Design review of an antibody Fv against a Paracoccus sphaerophysae protein

The binder covers a short helix, the loop and strand flanking it, and two neighbouring patches on the haemolysin-type calcium binding-related domain-containing protein of Paracoccus sphaerophysae. Every structure and change in binding described here is computed rather than measured.

The target, possibly one domain of the protein: MSGGYGRDQFIFDGGRDMIRDFDAAQCELIRINVDGFDSYDDVMAVATQQGDDAVFTLGQWKVLTLDNVKLSELSADHFFFA

The starting design: VH: QVQLQESGPGLVAPSQSLSITCTVSGFSLSSRAINWVRQPPGKGLEWLGMIVTEDLIFYNSALKSRLSISKDNSKSQVFLKMNSLHTDDTARYYCARLRGYYLDYWGQGTTLTVSS VL: DIVLTQSPASLSASVGETVTITCRASGNVDIFLAWYQQKQGKSPQLLVYSASTLADGVPSRFSGSGSGTQYSLKINSLQPEDFGSYYCQHKESIELTFGGGTKLEIK

Here is the predicted structure of the unmutated complex.
């Protein structure tokens, strides 16, 4: 995945995806395009720390994994919705 | 103003079913997860489950076989159903709104007594 | 599963005293810890989130602190309206876990 503005932007709209190179410190962005998830609080409601990975269960067939990311490193600035 | 209000039957016999309604206002139910929490008399708080979308519902693993949570976004209502009631289910039942990982607004709660 | 152990279970103090309530987690909860105040006969109300951030309208005499597995709620200059029960809470994965509570009584 790649992004704009000199920072990576990643798009999630379903399926089981893993982002292996997400860098929260560089303010990289994840676009969430999933019905019912309109804010950072919505995605954090379904967030799980599985070892070193952040896992978001947005539906039965809509699972996003951020490899080697701690949930405490994430903020609203890492997500946008539409 | 964000508000949540529970309504339920008050008194129910053992082995019967509980149905409680949480009515919300001041925010869109489609954009927020709603949680159910209960508190037995004189005791602590126990999380029962939450509903994120109409199709994405999570339950306390110890109680999952007896619980059902659903919602109607157009009516701004969330429903808790619990089957096979026991006297240990006597408690005050709350609905509360989740913000990230904490509950920022709570209803006043409704008391369920399970007794013959 | 994370278990939250609060201490003390109950405590009596005089108005004007400073009290500290602790919450110990069986594993690292990072900053995902909240505190609630429950006055008798009322629903819980959010007091602190992110371990140390006061919710809107909470008096500055309340403060939360801690990291990892050790967390504290401190009430400076205890007031009569501070009576009640205090609960810590963590969200492990999907499930919410509450501490057993601390009942605060004024002498």
């Amino acid at each position: 995945m790649s992004g704009g503005y000199g920072r990576d932007q990643f798009i999630f709209d379903g399926g089981r995806d893993m982002i292996r190179d997400f860098d929260a410190a560089q303010c990289e962005l994840i676009r969430i395009n999933v019905d019912g998830f309109d804010s950072y609080d919505d995605v954090m409601a379904v967030a799980t720390q599985q070892g070193d990975d952040a896992v978001f269960t947005l539906g039965q067939w809509k699972v996003l994994t951020l490899d080697n990311v701690k949930l405490s490193e994430l903020s609203a600035d890492h997500f946008f919705f539409a | 103003q964000v508000q949540l209000q529970e309504s339920g039957p008050g008194l129910v016999a053992p082995s019967q079913s509980l149905s409680i309604t949480c009515t919300v206002s001041g925010f869109s139910l489609s954009s927020r997860a709603i949680n159910w929490v209960r508190q037995p008399p004189g005791k602590g708080l126990e999380w029962l489950g939450m509903i994120v979308t109409e199709d994405l519902i999570f339950y306390n693993s110890a109680l999952k076989s007896r619980l059902s949570i659903s919602k109607d976004n157009s009516k701004s209502q969330v429903f808790l159903k619990m089957n096979s009631l026991h006297t240990d289910d006597t408690a005050r039942y709350y609905c509360a709104r989740l913000r990230g990982y904490y509950l920022d607004y709570w209803g006043q709660g409704t008391t369920l007594t399970v007794s013959s | 599963d994370i278990v939250l152990t609060q201490s003390p279970a109950s405590l009596s103090a005089s108005v004007g005293e400073t009290v500290t309530i602790t919450c110990r987690a069986s594993g690292n909860v990072d900053i995902f810890l909240a505190w609630y105040q429950q006055k008798q006969g009322k629903s819980p109300q959010l007091l602190v989130y992110s371990a140390s951030t006061l919710a809107d309208g909470v008096p500055s005499r309340f403060s939360g602190s801690g990291s990892g597995t050790q967390y504290s709620l401190k009430i400076n200059s205890l007031q009569p309206e501070d009576f009640g029960s205090y609960y810590c809470q963590h969200k492990e994965s999907i499930e919410l876990t509450f501490g057993g509570g601390t009942k605060l009584e004024i002498k």

Numbering runs sequentially along each chain. Binder residues are marked heavy or light; all others are the target's.

Swapping in heavy S31K is predicted to leave a weaker binder than the starting design. In CDR-H1, heavy Ser31 only grazes Asp42. The lysine cannot be placed with confidence, so the contacts do not explain the loss.

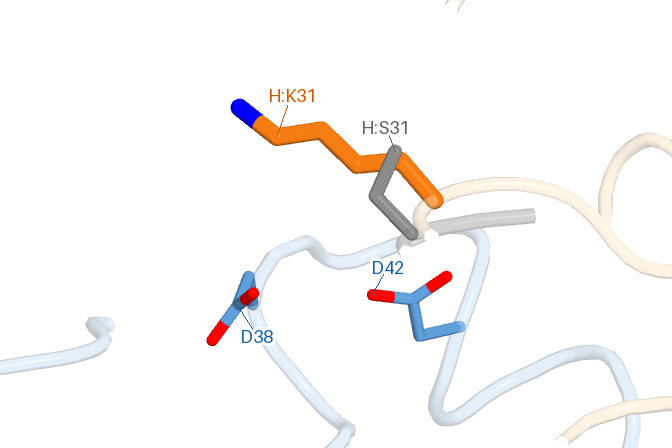
Heavy S31K near Asp38 and Asp42, with the old side chain gray, the new one orange and target residues blue. Throughout, dashed lines are the polar contacts of just the one model drawn; the description keeps to bonds found in a majority of the models.

The heavy A33F variant binds the target better in the model. Heavy Ala33, in CDR-H1, hardly reaches Ala45, whereas phenylalanine rests against Phe37, Asp42 and Ala45. The ring probably fills spare room, outweighing the contacts that heavy Val52 and heavy Phe58 lose with Val46. The edit is kept.

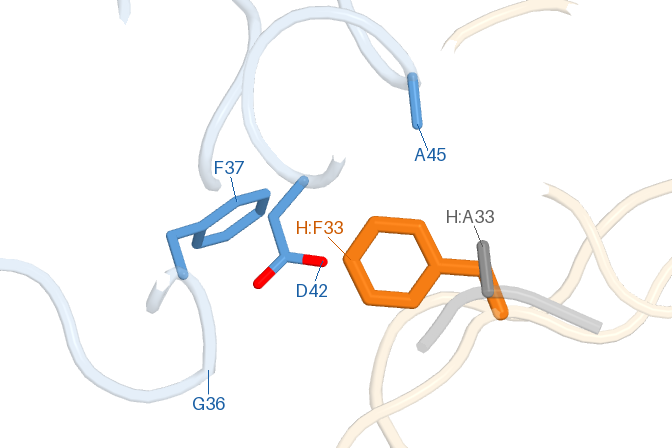
Heavy A33F with target Gly36, Phe37, Asp42 and Ala45.

In this model, light K91R appears to bind worse than the best design so far. Light Lys91, in CDR-L3, lies against Ala45 and hydrogen bonds to its backbone. Arginine does both and also bonds to the Met44 backbone. Heavy Tyr101 gains contact with Met44 and light Ile94 with Thr48, but light Phe32 loses Met44, which may cost more than the additions repay.

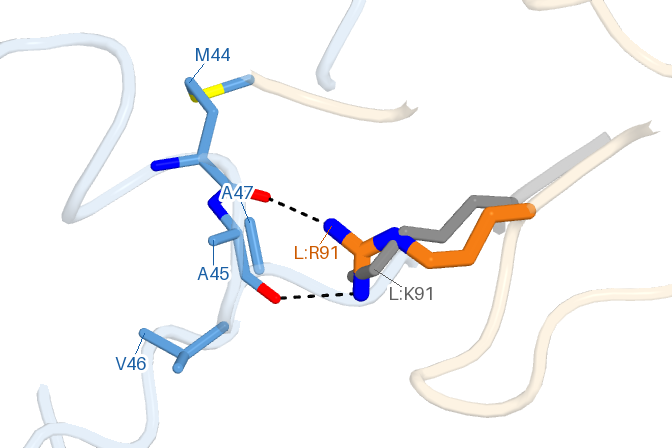
Light K91R with target Met44, Ala45, Val46 and Ala47.

Under light E92L, predicted affinity moves sharply upward. Light Glu92, in CDR-L3, only skims Ala47, Thr48 and Gln49, while leucine forms a backbone-to-backbone hydrogen bond with Gln49. Its side chain cannot make that bond itself, so it may help by settling the loop against the target strand. This edit is carried forward too.

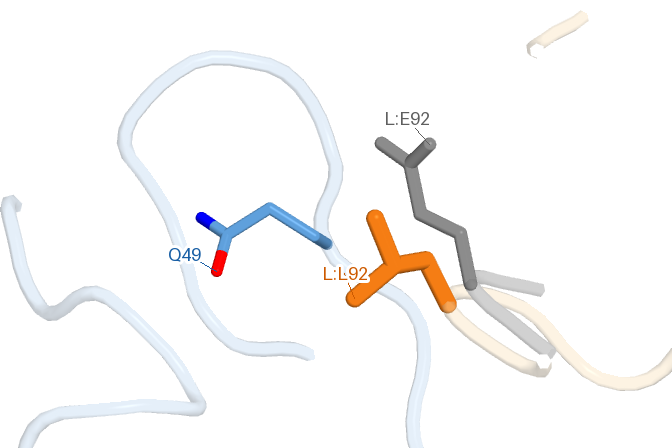
Light E92L with target Gln49.

Given light I94S, the model expects greatly diminished binding. Light Ile94, in CDR-L3, sits against Val46, but serine merely brushes Ala47 and Thr48. Heavy Val52 and heavy Phe58 regain Val46, apparently without making up for the lost hydrophobic side chain.

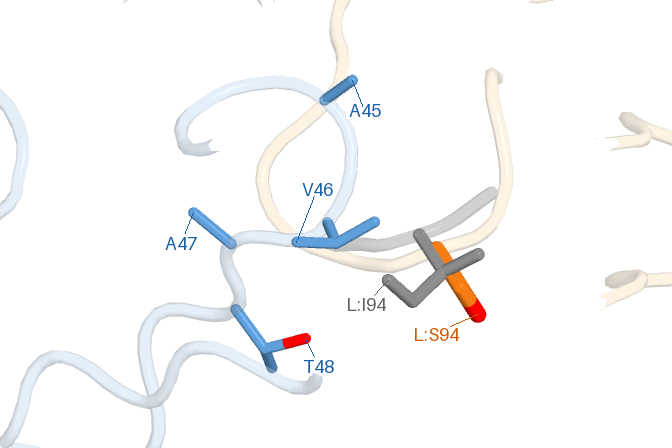
Light I94S with target Ala45, Val46, Ala47 and Thr48.

For light F32Y, the predicted outcome is a large loss of affinity. Light Phe32, in CDR-L1, nestles against Met44, Leu71 and Ser72. Tyrosine keeps Met44 but trades the other packing for a hydrogen bond to the Leu71 backbone, and heavy Arg99 stops packing against Asp41. Accommodating the hydroxyl probably shifts a well-seated ring.

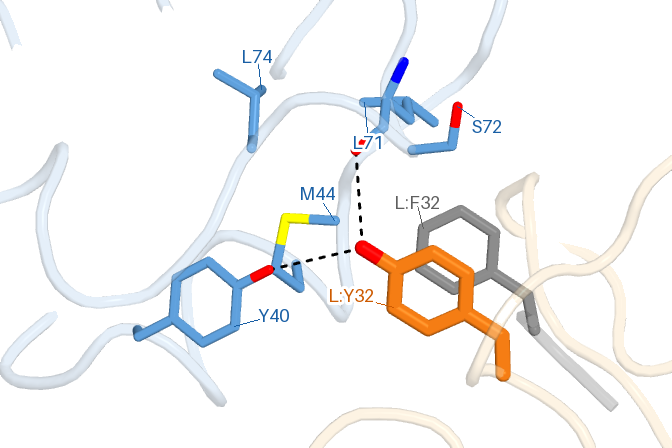
Light F32Y with target Tyr40, Met44, Leu71, Ser72 and Leu74.

Swapping in heavy L98Y is expected to leave a much weaker binder. Both residues touch Ala45 from CDR-H3. Elsewhere, heavy Phe58 regains Val46 and light Lys91 bonds to the Ala47 backbone, while light Ser93 loses its packing against Thr48. These scattered changes suggest that the bulky ring disturbs the fit.

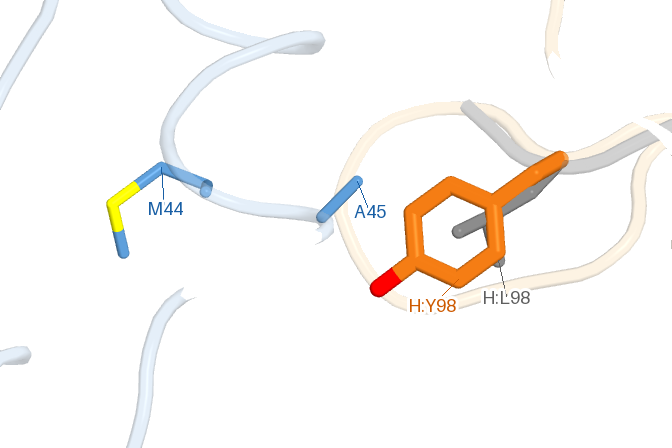
Heavy L98Y with target Met44 and Ala45.

The light S93D variant is modelled as binding far worse. Aspartate meets Thr48 from CDR-L3 as serine does, but the adjacent backbone bond between light Leu92 and Gln49 disappears. A carboxylate is costly to shield from water and may pull the loop out of line.

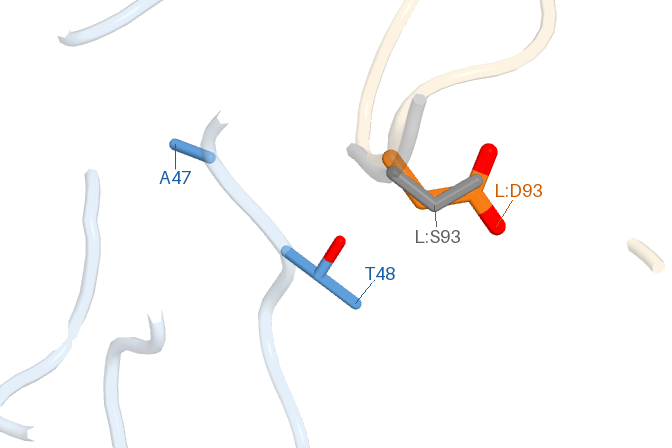
Light S93D with target Ala47 and Thr48.

In this model, light K91I appears to leave the binder much worse at binding the target. An isoleucine side chain cannot donate the hydrogen bond that lysine gives the Ala45 backbone. That is a plausible cause, though the new residue's placement is uncertain.

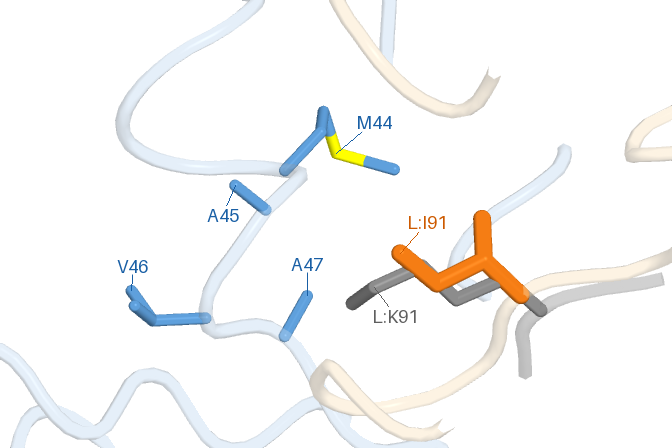
Light K91I laid onto the earlier design's pose, with target Met44, Ala45, Val46 and Ala47.

Under light F32H, computed affinity falls steeply. Histidine makes no lasting contact where phenylalanine covers Met44, Leu71 and Ser72. Heavy Arg99 loses its packing and salt bridge with Asp41, and light Asp30 its hydrogen bond to Ser72, although heavy Leu56 gains Thr57. The smaller, more polar ring seems unable to anchor this largely hydrophobic patch.

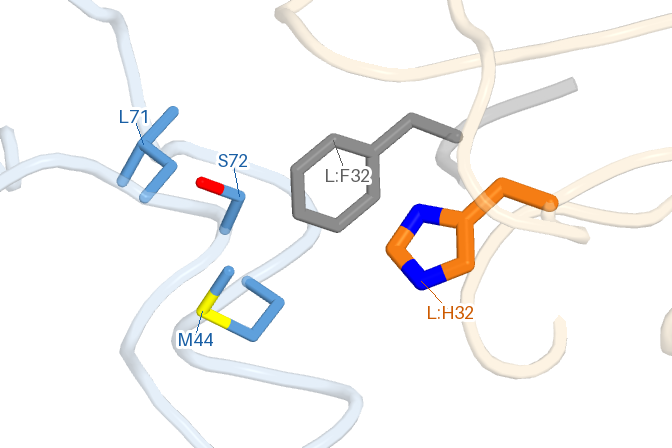
Light F32H with target Met44, Leu71 and Ser72.

Given heavy G100T, the model expects essentially unaltered binding. Heavy Gly100, in CDR-H3, lightly touches Asp41, Met44 and Ala45, while threonine presses against Tyr40, Asp41 and Met44. The added contact brings no evident benefit, and glycine stays.

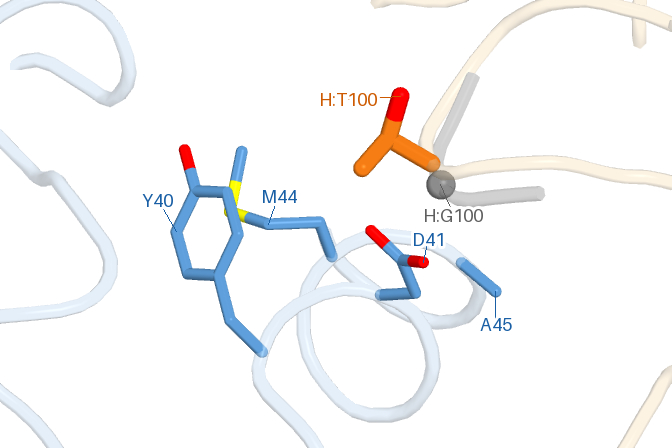
Heavy G100T with target Tyr40, Asp41, Met44 and Ala45.

For heavy L98I, the prediction is a gain of affinity. Isoleucine lies against Ala45 just as leucine does, so the contacts leave the gain unexplained. Branching nearer the backbone may suit the space without adding tyrosine's bulk. The edit joins the best design so far.

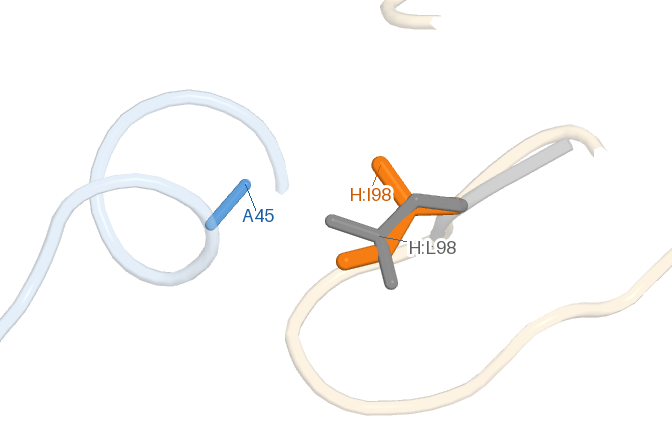
Heavy L98I with target Ala45.

Swapping in light L92N is predicted to weaken binding. The backbone bond to Gln49 goes, and asparagine finds no stable contact. Since glutamate also lacks this bond, a hydrophobic side chain may favor the loop shape that allows it.

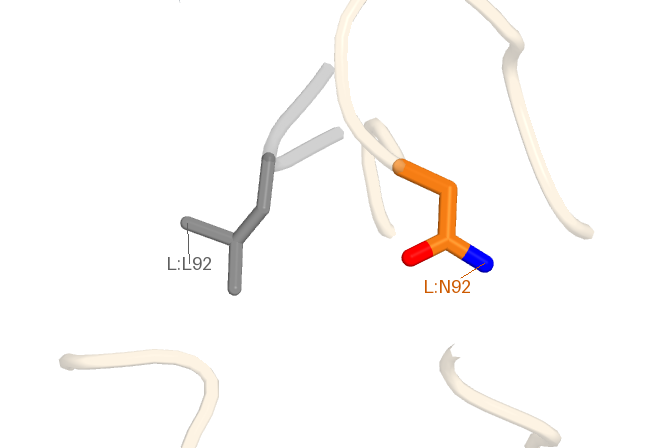
Light L92N, with the old binder laid onto the new pose.

The heavy F58Y variant binds worse in the model. Heavy Phe58, in CDR-H2, now rests on Thr57, which tyrosine scarcely touches. The hydroxyl's need for room or water may draw the ring away.

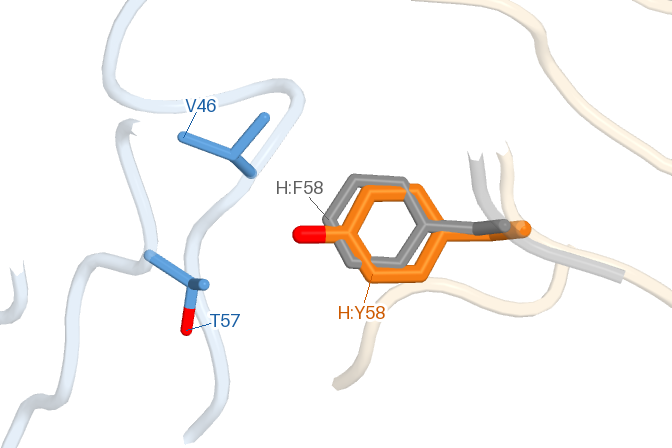
Heavy F58Y with target Val46 and Thr57.

In this model, light S93V appears to leave binding about the same. Valine and serine both sit against Thr48, suggesting that the serine hydroxyl is dispensable and that aspartate's difficulty is its charge. Serine is retained.

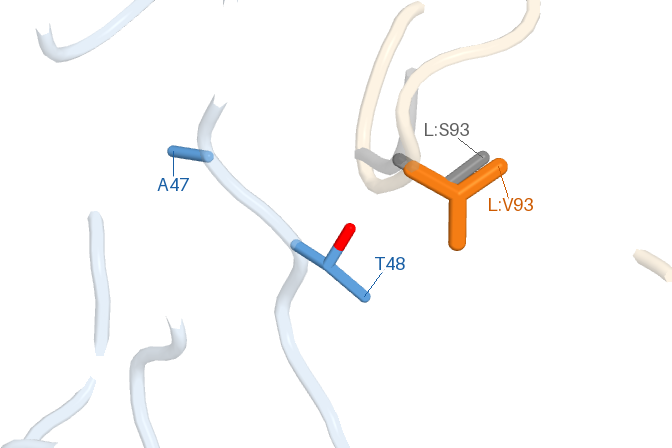
Light S93V with target Ala47 and Thr48.

Under heavy F33Y, predicted affinity hardly moves. Tyrosine preserves the ring's contacts with Phe37, Asp42 and Ala45 and adds a hydrogen bond to the Gly36 backbone, while heavy Leu56 gains Phe37. The bond may only repay the cost of taking the hydroxyl out of water. Phenylalanine stays.

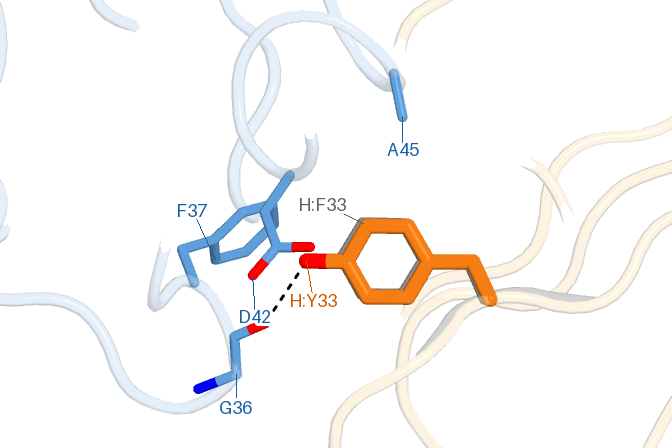
Heavy F33Y with target Gly36, Phe37, Asp42 and Ala45.

Given heavy G100P, the model expects diminished binding. Proline presses on Asp41, Met44 and Ala45, which glycine only grazes. However, packing is lost between heavy Ile98 and Ala45, heavy Arg99 and Asp41, and light Phe32 and Met44. The rigid ring probably gains its contacts at these residues' expense.

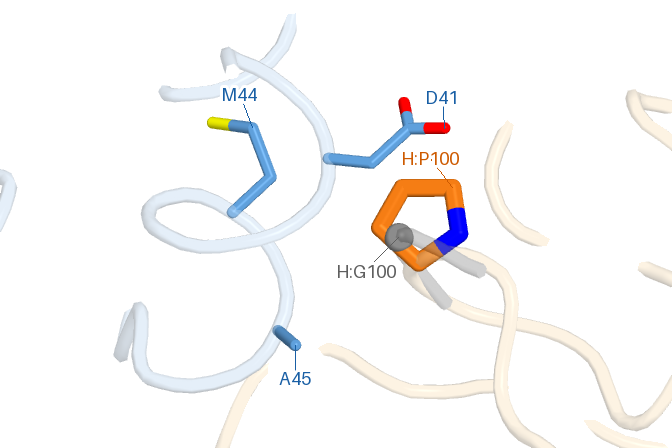
Heavy G100P with target Asp41, Met44 and Ala45.

The best design overall carries heavy A33F, heavy L98I and light E92L, and is predicted to bind far better than the start.

Its sequence: VH: QVQLQESGPGLVAPSQSLSITCTVSGFSLSSRFINWVRQPPGKGLEWLGMIVTEDLIFYNSALKSRLSISKDNSKSQVFLKMNSLHTDDTARYYCARIRGYYLDYWGQGTTLTVSS VL: DIVLTQSPASLSASVGETVTITCRASGNVDIFLAWYQQKQGKSPQLLVYSASTLADGVPSRFSGSGSGTQYSLKINSLQPEDFGSYYCQHKLSIELTFGGGTKLEIK

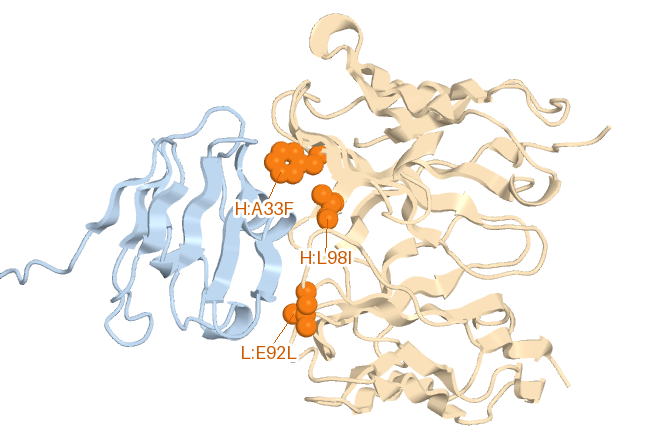
The final complex, with the target pale blue, the binder pale orange and side chains that differ from the start as orange spheres.

On the light chain, the predictions favor phenylalanine at position 32 against Met44, Leu71 and Ser72. They also favor lysine at light 91 for the Ala45 backbone, leucine at light 92 with its backbone bonded to Gln49, a small uncharged residue at light 93 beside Thr48, and isoleucine at light 94 on Val46. On the heavy chain, they favor phenylalanine or tyrosine at 33 beside Phe37, phenylalanine at 58 on Thr57, isoleucine at 98 on Ala45, and glycine or threonine at 100. Heavy Arg99 supplies a salt bridge to Asp41, though no variant tests it directly.

The predictions most strongly disfavor more polar replacements at light 32 and 94, isoleucine at light 91, aspartate at light 93 and tyrosine at heavy 98. Across this surface, extra contacts tend not to pay when they displace existing ones.